# Reading an arginine-rich helical face, one edit at a time

An arginine on an exposed helix makes an awkward neighbor: it carries a positive charge at its tip, a long greasy stem below, and several hydrogen-bond donors. The target here has one at the heart of its binding site. It is an anti-anti-sigma factor from Nocardioidaceae, one of a family of bacterial proteins that help control gene expression by binding anti-sigma factors.

Target sequence: MRTPAHVLLHDEAVVTLTEADVAEGTAELRWQLRDLVLSGVRRIVVDVAAIDRLPSTTLAALLSAHRACRARGGGVRIRNPNRATLDLLRHTGLHRVFAVEPAPAATDR

The binder is a 76-residue minibinder, largely two helices joined by a loop.

Starting design: MKKLLKILLHLKRKAKRFLPEIFALLDSDAESKDSKEKFREYVKQFLEVFEEYYRLLRERERERERDRERERERDY

Here is the predicted structure of the unmutated complex.
């Protein structure tokens, strides 16, 4: 039996990305994500409403954070993706990795 | 022209081969340093191949758009 820290079971954080954050490269983002995971956060919601095009280096940082969260039973979720971001996720196959919030209006069952 | 299409298909297939390895490592023991390094390397290689694929795909789309504009100009 593993005794989880009580904080880890309920911790969720929202990270809002701006174009400035993306333009600065991934070092600051990776530090923020790592700091959240080390502080006990299990679920990270990344809000990309302000992002026109999500760079692949940013996507790599999110995948690393997702893996770290998944080890604790959580994961990374993408909030408010635009059409271009959804197409990128589909082309990479990563739409099966990241949960999307809210779902696009044109949901295909 | 047909050489570019072959390159695009090769890159897409190569990128897709990394996905099963990435998915497998998502469920592996995250505490292992070797496992962490493998995950980062596979993700890095996947996205590098995909970026090259995507860049070439956009270049081809720009060529097709320029061809469509030339056709419209000829019709006028």
């Amino acid at each position: 039996m593993r005794t989880p820290a009580h904080v880890l079971l309920h911790d969720e954080a929202v990270v809002t990305l701006t174009e400035a954050d993306v333009a600065e490269g991934t070092a600051e983002l990776r530090w923020q994500l790592r700091d959240l995971v080390l502080s006990g956060v299990r679920r990270i919601v990344v809000d990309v409403a302000a992002i026109d095009r999500l760079p692949s280096t940013t996507l790599a940082a999110l995948l690393s954070a997702h893996r770290a969260c998944r080890a604790r039973g959580g994961g990374v979720r993408i909030r408010n993706p635009n059409r271009a971001t959804l197409d990128l996720l589909r082309h990479t196959g990563l739409h099966r990795v990241f949960a999307v919030e809210p779902a696009p209006a044109a949901t295909d069952r | 022209m047909k050489k570019l299409l072959k390159i695009l298909l090769h890159l897409k297939r190569k990128a897709k081969r990394f996905l099963p390895e990435i998915f497998a490592l998502l469920d592996s023991d995250a505490e292992s340093k070797d496992s962490k390094e493998k995950f980062r390397e596979y993700v890095k290689q996947f996205l590098e191949v995909f970026e090259e694929y995507y860049r070439l795909l956009r270049e081809r789309e720009r060529e097709r758009e320029r061809d469509r504009e030339r056709e419209r100009e000829r019709d006028y």

The central arginine is the target's R67. Around it lie R70, H66 and A71, greasy patches at L59, A60, L63, L88 and V97, and a stretch with S56, H91, T92 and G93. The model finds no confident placement for the starting design, so its contacts can't be described.

Everything below is computed, not measured: the structures are predicted, and each change in binding reflects how a structure prediction model scores that variant's interface. Each candidate is compared with the template, the running best design.

## F23Y/A30V/K36T

Three edits go into the starting design: F23->Y on helix 1, A30->V in the loop, and K36->T at helix 2. The old contacts are unknown. What might a hydroxyl, a larger greasy side chain and the loss of a positive charge do together?

The predicted gain is large, and this candidate becomes the template. Y23 now hydrogen-bonds to the backbone of the target's G93 and rests on V97, V30 sits against R67 and A71, and T36 hydrogen-bonds to R67. Removing a lysine near an arginine plausibly eases charge repulsion, but the three edits can't be separated.

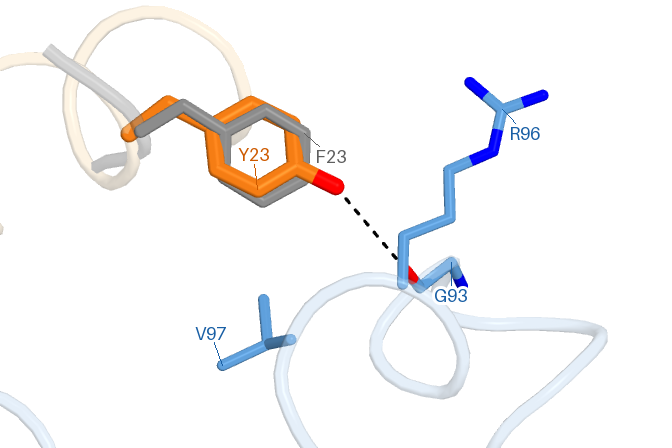
F23Y in close-up, with the old side chain in gray, the new one in orange and the target's G93, R96 and V97 in blue. Throughout, dashed lines are the polar contacts of just the one model drawn; the text counts only contacts that most of the models share.

## F50V

In the template, F50 on helix 2 lies against the target's L88, H91 and T92. Does this spot need a broad aromatic ring, or will a small branched side chain do?

The edit is predicted to be tolerated, with a score about level with the template, which stays as it was. V50 touches S56, L59 and L88 instead. Elsewhere, the binder's A15 meets T92, Y53 meets L88, and Y54 hydrogen-bonds to the backbone of L54. These new contacts may offset the smaller side chain.

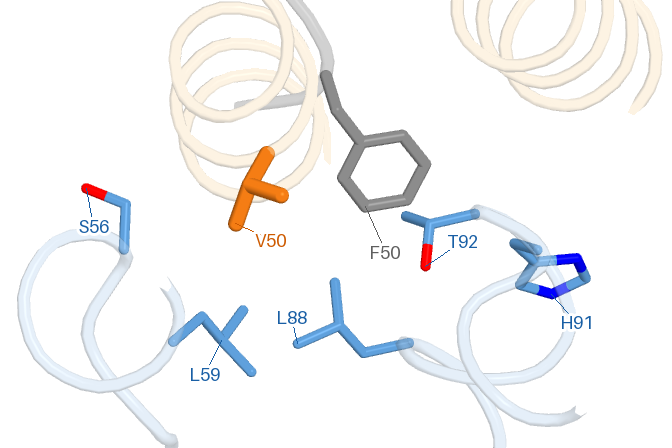
F50V in close-up, with the target's S56, L59, L88, H91 and T92.

## D29H

D29 sits in the binder's loop, where its own backbone hydrogen-bonds to the target's R67. If the side chain isn't the part making that bond, can histidine replace it?

This single edit is predicted to be severely damaging, and the template is kept. The model no longer places the binder with confidence, so there are no new contacts to read. One possible reason is the loss of a negative charge close to an arginine.

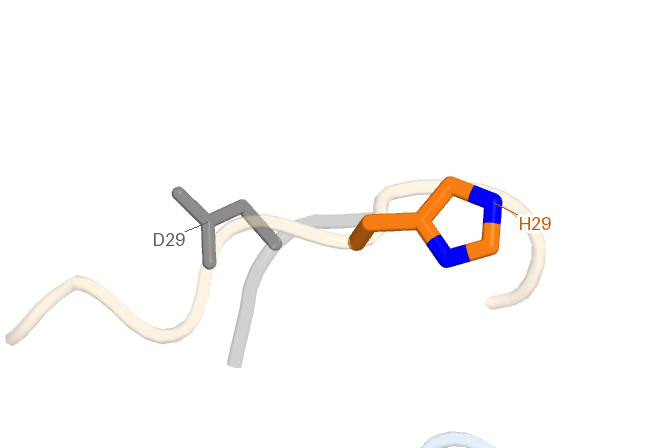
D29H in close-up, the variant laid onto the earlier design's pose, with no target residue close enough to be drawn.

## V43F/L47P

Both edits fall on helix 2. V43 touches the target's A60 and L63, and L47 touches S56, L59 and A60. What happens when the first becomes a bulky phenylalanine and the second a proline?

The candidate scores far below the template, which carries on unchanged, and the interface can't be placed reliably. Proline tends to disrupt helices, so L47->P is a natural suspect, though V43->F was not tried apart from it.

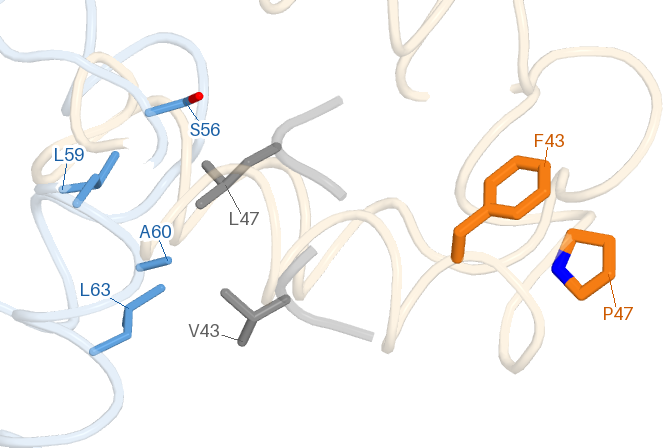
V43F and L47P in close-up, the variant laid onto the earlier design's pose, with the target's S56, L59, A60 and L63.

## K12R

K12, on helix 1, has no steady contact with the target. Can exchanging one positive side chain for another matter here?

It is predicted to be advantageous, by a plain margin, and R12 enters the template. Yet R12 makes no steady target contact either, so the contacts leave the gain unexplained.

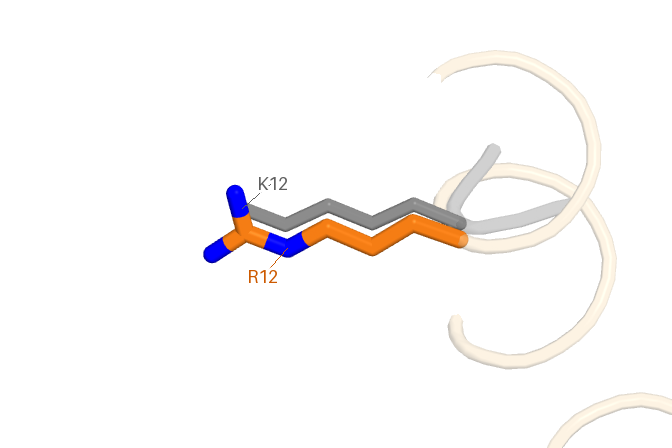
K12R in close-up, with no target residue close enough to be drawn.

## L26Q/S28Q/V30A

These edits cluster where helix 1 runs into the loop. L26 rests on the target's H66, R67 and V97, S28 hydrogen-bonds to R67, and V30 covers R67 and A71. Can two glutamines and an alanine hold the same ground?

The result is a much poorer predicted binder, and the template stands. No trustworthy set of contacts replaces the old one. Glutamine is polar where leucine was greasy, and alanine offers less surface than valine; either could contribute, as could the change at S28.

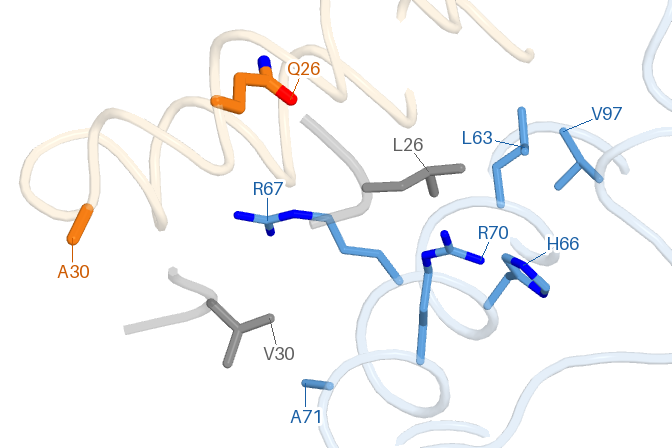
L26Q and V30A in close-up, the variant laid onto the earlier design's pose, with the target's L63, H66, R67, R70, A71 and V97.

## D27N/V30L/F39D

D27 on helix 1 forms a salt bridge with the target's R70. V30 in the loop touches R67 and A71, while F39 on helix 2 lies on L63 and R67. Would the site accept a neutral asparagine, a larger leucine and an acid in place of the ring?

The predicted loss is large, and nothing is carried forward. The model can't settle the complex. Asparagine can't keep a salt bridge, and aspartate is a poor match for greasy L63, but the candidate doesn't show which edit costs most.

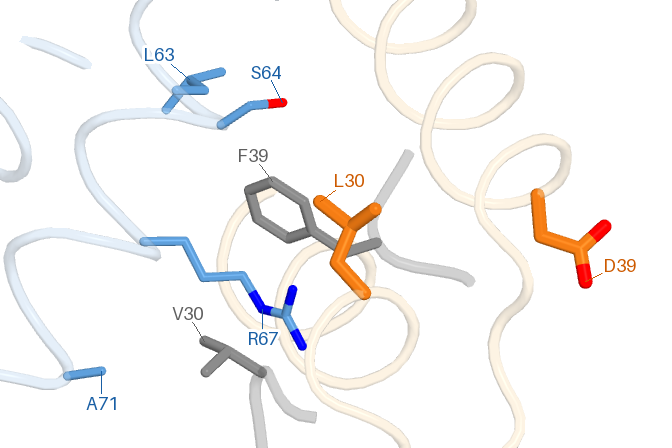
V30L and F39D in close-up, the variant laid onto the earlier design's pose, with the target's L63, S64, R67 and A71.

## L26F/E51Q/L57V

L26 returns, still resting on H66, R67 and V97 of the target, this time to become phenylalanine. On helix 2, E51 hydrogen-bonds to S56 and becomes glutamine, and L57, which only grazes H91, becomes valine. Is greasy character at 26 enough, whatever the shape?

Not in this company: the candidate scores far below the template, which is retained. With no dependable interface to inspect, the cause stays open. The ring's extra bulk and the charge lost from E51 are both possible factors.

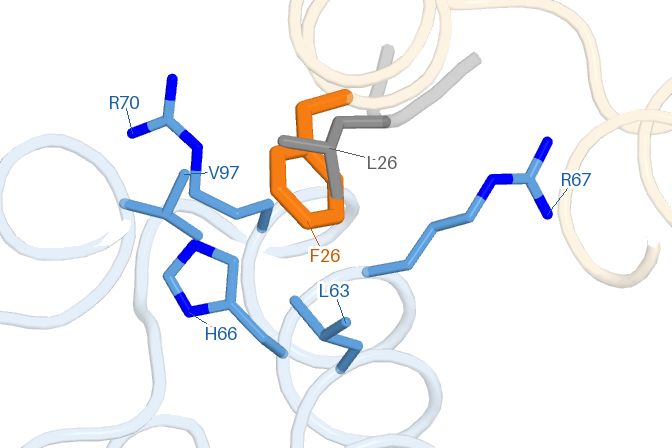
L26F in close-up, with the target's L63, H66, R67, R70 and V97.

## L26I/F39Y/R58Q

These swaps look gentler. L26, with its contacts to the target's H66, R67 and V97, becomes isoleucine; F39, on L63 and R67, becomes tyrosine; and R58, which has no steady contact, becomes glutamine. How much can such near relatives change?

A great deal, by prediction: the combination is strongly damaging, and the template does not move. Confidence in the placement is lost again. The old contacts don't explain so large a drop, and no single edit can be blamed.

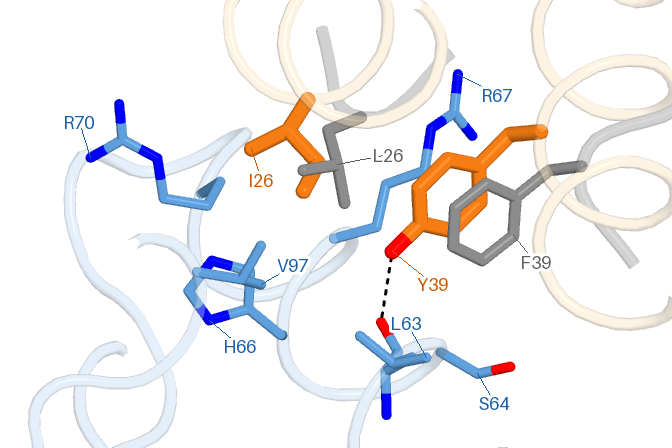
L26I and F39Y in close-up, with the target's L63, S64, H66, R67, R70 and V97.

## L47A/F50V

Here two helix 2 side chains shrink at once. L47 touches the target's S56 and A60, and F50 touches L88, H91 and T92. Does trimming both leave a hole or a better fit?

The pair brings a plain predicted gain and becomes part of the template. A47 keeps only S56, while V50 meets S56, L59 and L88. On helix 1, L8 now reaches H91, and L11 reaches H91 and T92. Smaller side chains may let the surfaces fit together better. F50->V alone was roughly neutral in an earlier template, which hints that L47->A or the pairing matters, without proving it.

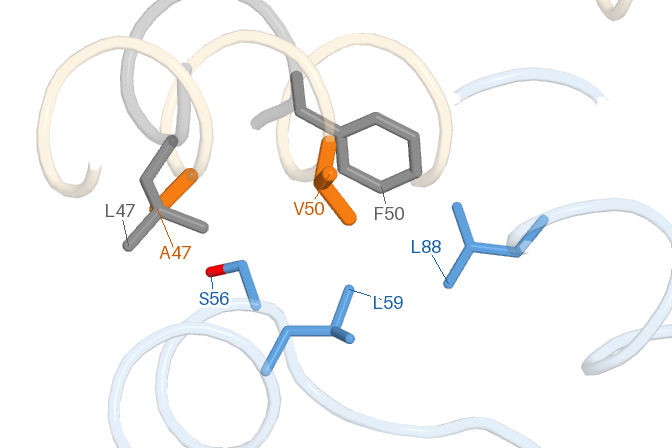
L47A and F50V in close-up, the old binder laid onto the new pose, with the target's S56, L59 and L88.

## D27N/E51D/Y54R

D27 pairs its charge with the target's R70. E51 hydrogen-bonds to S56 and also rests on it. Y54 lies on R53 and L54 and hydrogen-bonds to the backbone of L54. What if the first loses its charge, the second is shortened and the third becomes arginine?

The candidate is predicted to bind far worse, so the template keeps all three original residues. N27 still hydrogen-bonds to R70, and D51 to S56. R54 keeps its bond to the L54 backbone and adds L88, but brings its positive charge close to R53. The contacts of L8 and L11 disappear. Swapping a salt bridge for a neutral hydrogen bond is one plausible cost among several.

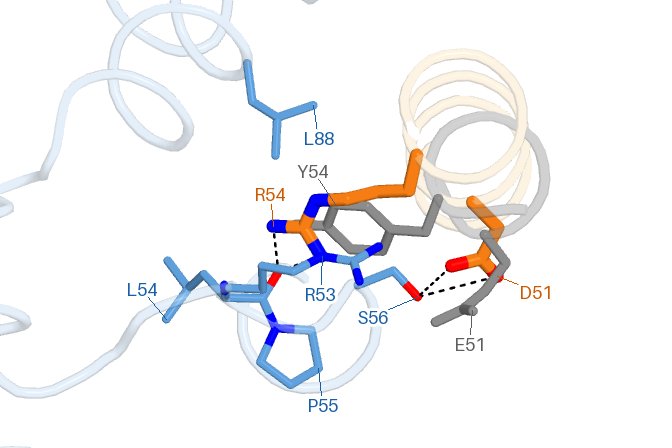
E51D and Y54R in close-up, with the target's R53, L54, P55, S56 and L88.

## L25K/F39H/F46R

L25 on helix 1 hydrogen-bonds through its backbone to the target's R67. On helix 2, F39 covers L63, S64 and R67, and F46 covers T92 and L94. Can more polar, nitrogen-bearing side chains serve at all three places?

They are predicted to be severely damaging together, and the template stays put. K25 has no steady contact, and H39 keeps only R67. R46 touches L63 and L94 and hydrogen-bonds to the backbone of T92. The whole pose shifts: V49 gains T92, Y53 gains H91 and Y54 gains L88, while L11 loses H91 and T92, and L19 loses G93. Adding positive charge to a site already rich in arginine is a likely problem.

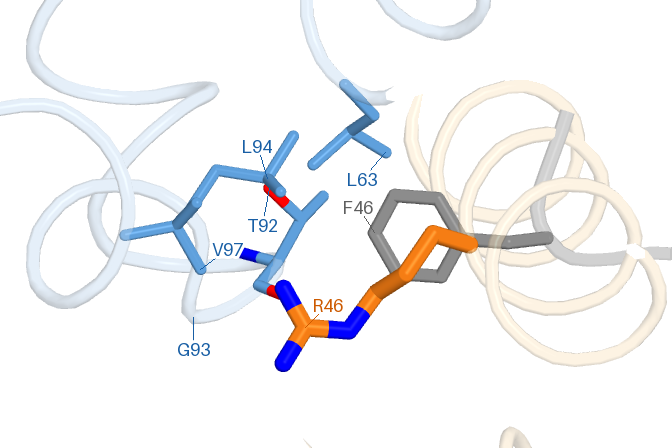
F46R in close-up, with the target's L63, T92, G93, L94 and V97.

## L26N/V30M/Y53F

L26 again starts from H66, R67 and V97 of the target, V30 from R67 and A71, and Y53 on helix 2 from L88. The replacements are asparagine, methionine and phenylalanine. Will the site take a polar group at 26 if the other two stay greasy?

The prediction is a large loss, and the template is unchanged. The model offers no reliable placement. Asparagine is a poor substitute for leucine's greasy surface, though the other edits may share the cost.

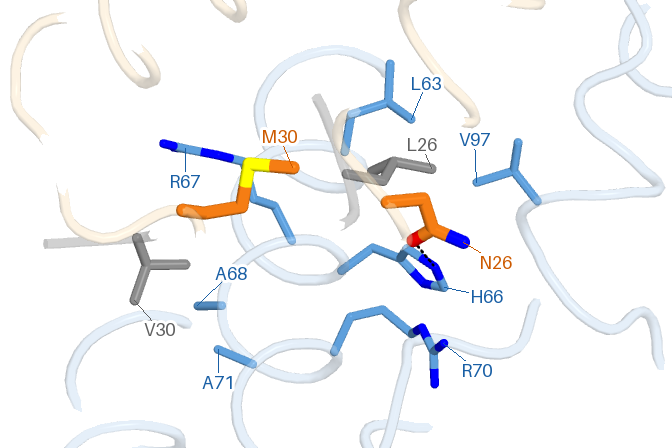
L26N and V30M in close-up, with the target's L63, H66, R67, A68, R70, A71 and V97.

## L8E/I22D/F39S

L8 and I22 lie on helix 1, the first touching the target's H91 and the second only lightly meeting L63. F39, on helix 2, covers L63, S64 and R67. What do two acids and a small serine do in their place?

This is a far poorer predicted binder, and none of it is kept. The interface is no longer resolved with confidence. Charge beside L63 and the loss of a large ring both plausibly hurt, but they arrive together.

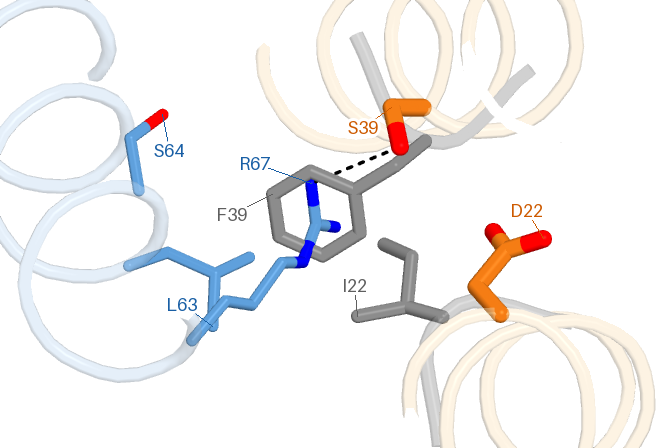
I22D and F39S in close-up, with the target's L63, S64 and R67.

## V30D/Y54V/E73D

V30 touches the target's R67 and A71. Y54 lies on R53 and L54 and hydrogen-bonds to the L54 backbone. E73, far along helix 2, has no steady contact. Could an acid in the loop profit from R67 while valine replaces the tyrosine?

The candidate falls far below the template, which remains in place. D30 hydrogen-bonds to R67 only through its backbone. V54 touches R53 and L88, and D73 touches nothing steadily. K16 gains T92, S35 gains a hydrogen bond to R67 and F46 gains L63, but L8 and L11 lose their contacts. Valine's side chain can't hydrogen-bond to L54, which may be part of the cost.

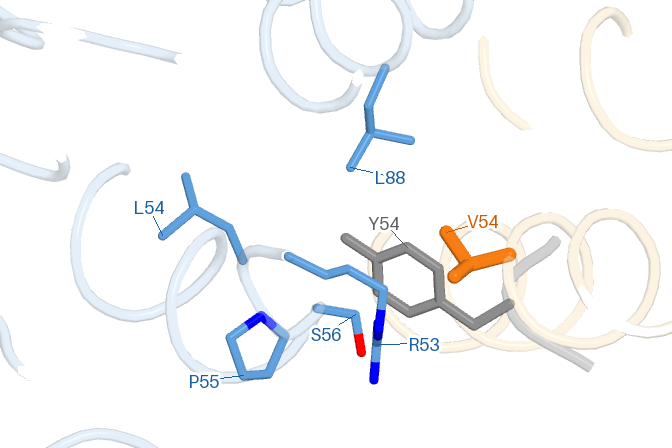
Y54V in close-up, with the target's R53, L54, P55, S56 and L88.

## L19I/E31R/Y54R

L19 on helix 1 rests on the target's G93, E31 in the loop has no steady contact, and Y54 keeps its hold on R53 and L54. The edits are isoleucine, arginine and, once more at 54, arginine. Does this setting suit them?

It does, by prediction: the candidate scores plainly above the template and replaces it. I19 touches V97 as well as G93, and R31 still touches nothing steadily. R54 hydrogen-bonds to the L54 backbone and rests on L88, with no close clash with R53 now apparent. K16 gains H91 and T92, and L26 gains R70, while L8 and L11 lose their contacts. The added contacts may explain the gain, but not which edit earns it.

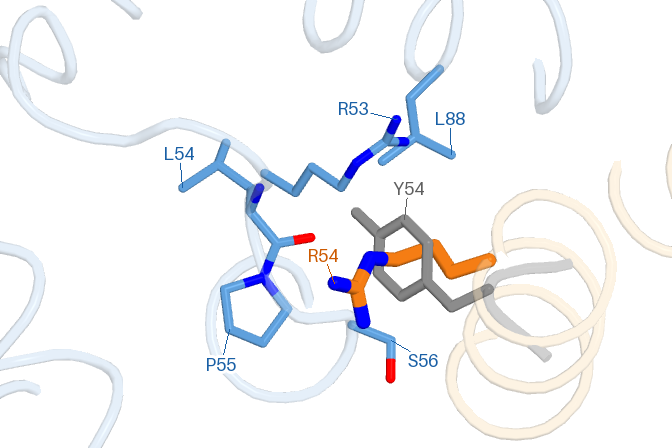
Y54R in close-up, with the target's R53, L54, P55, S56 and L88.

## The best design

This last candidate is the best of the series, with a predicted interface that is confident and a score far above the starting design's.

Final design: MKKLLKILLHLRRKAKRFIPEIYALLDSDVRSKDSTEKFREYVKQFAEVVEEYRRLLRERERERERDRERERERDY

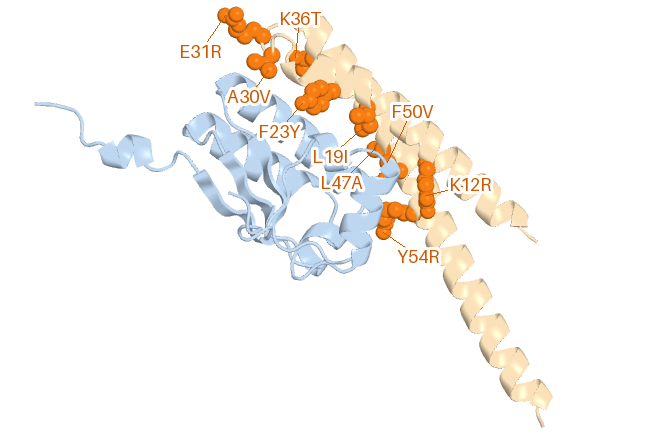
The whole final complex, with the target in pale blue, the binder in pale orange and the side chains that differ from the start as orange spheres.

## What this target wants from a binder

The predictions favor a binder that surrounds R67 and keeps its own charges in order. In the final model, S28 and T36 hydrogen-bond to R67 with their side chains, L25 and D29 do so with their backbones, and V30 and F39 cover it. D29 deserves particular care, since changing it alone to histidine brings a large predicted loss.

Greasy side chains belong at 26, 39, 43 and 46, facing L63 and its neighbors. Leucine at 26 and phenylalanine at 39 look hard to replace: every substitute tried, even a close relative, came with a large loss, though always alongside other edits. Valine is the safest choice at 30, with the same caveat.

Acids suit the places where they meet a partner: D27 with R70, E51 with S56, and E61 with R53. Both candidates that neutralized D27 fared badly, again in combination. Positive charge needs more caution. It accompanied a large loss at 25 and 46, yet R12 helped by itself, and R54 appears in both a failed combination and the best design.

Along helix 2, smaller can be better. Alanine at 47 and valine at 50 do well as a pair, whereas proline at 47 is best avoided. At 54, a side chain that can hydrogen-bond to the L54 backbone seems useful. Near G93 and V97, Y23 and I19 both came in with favorable combinations. Whether any of this holds in a real complex remains to be tested.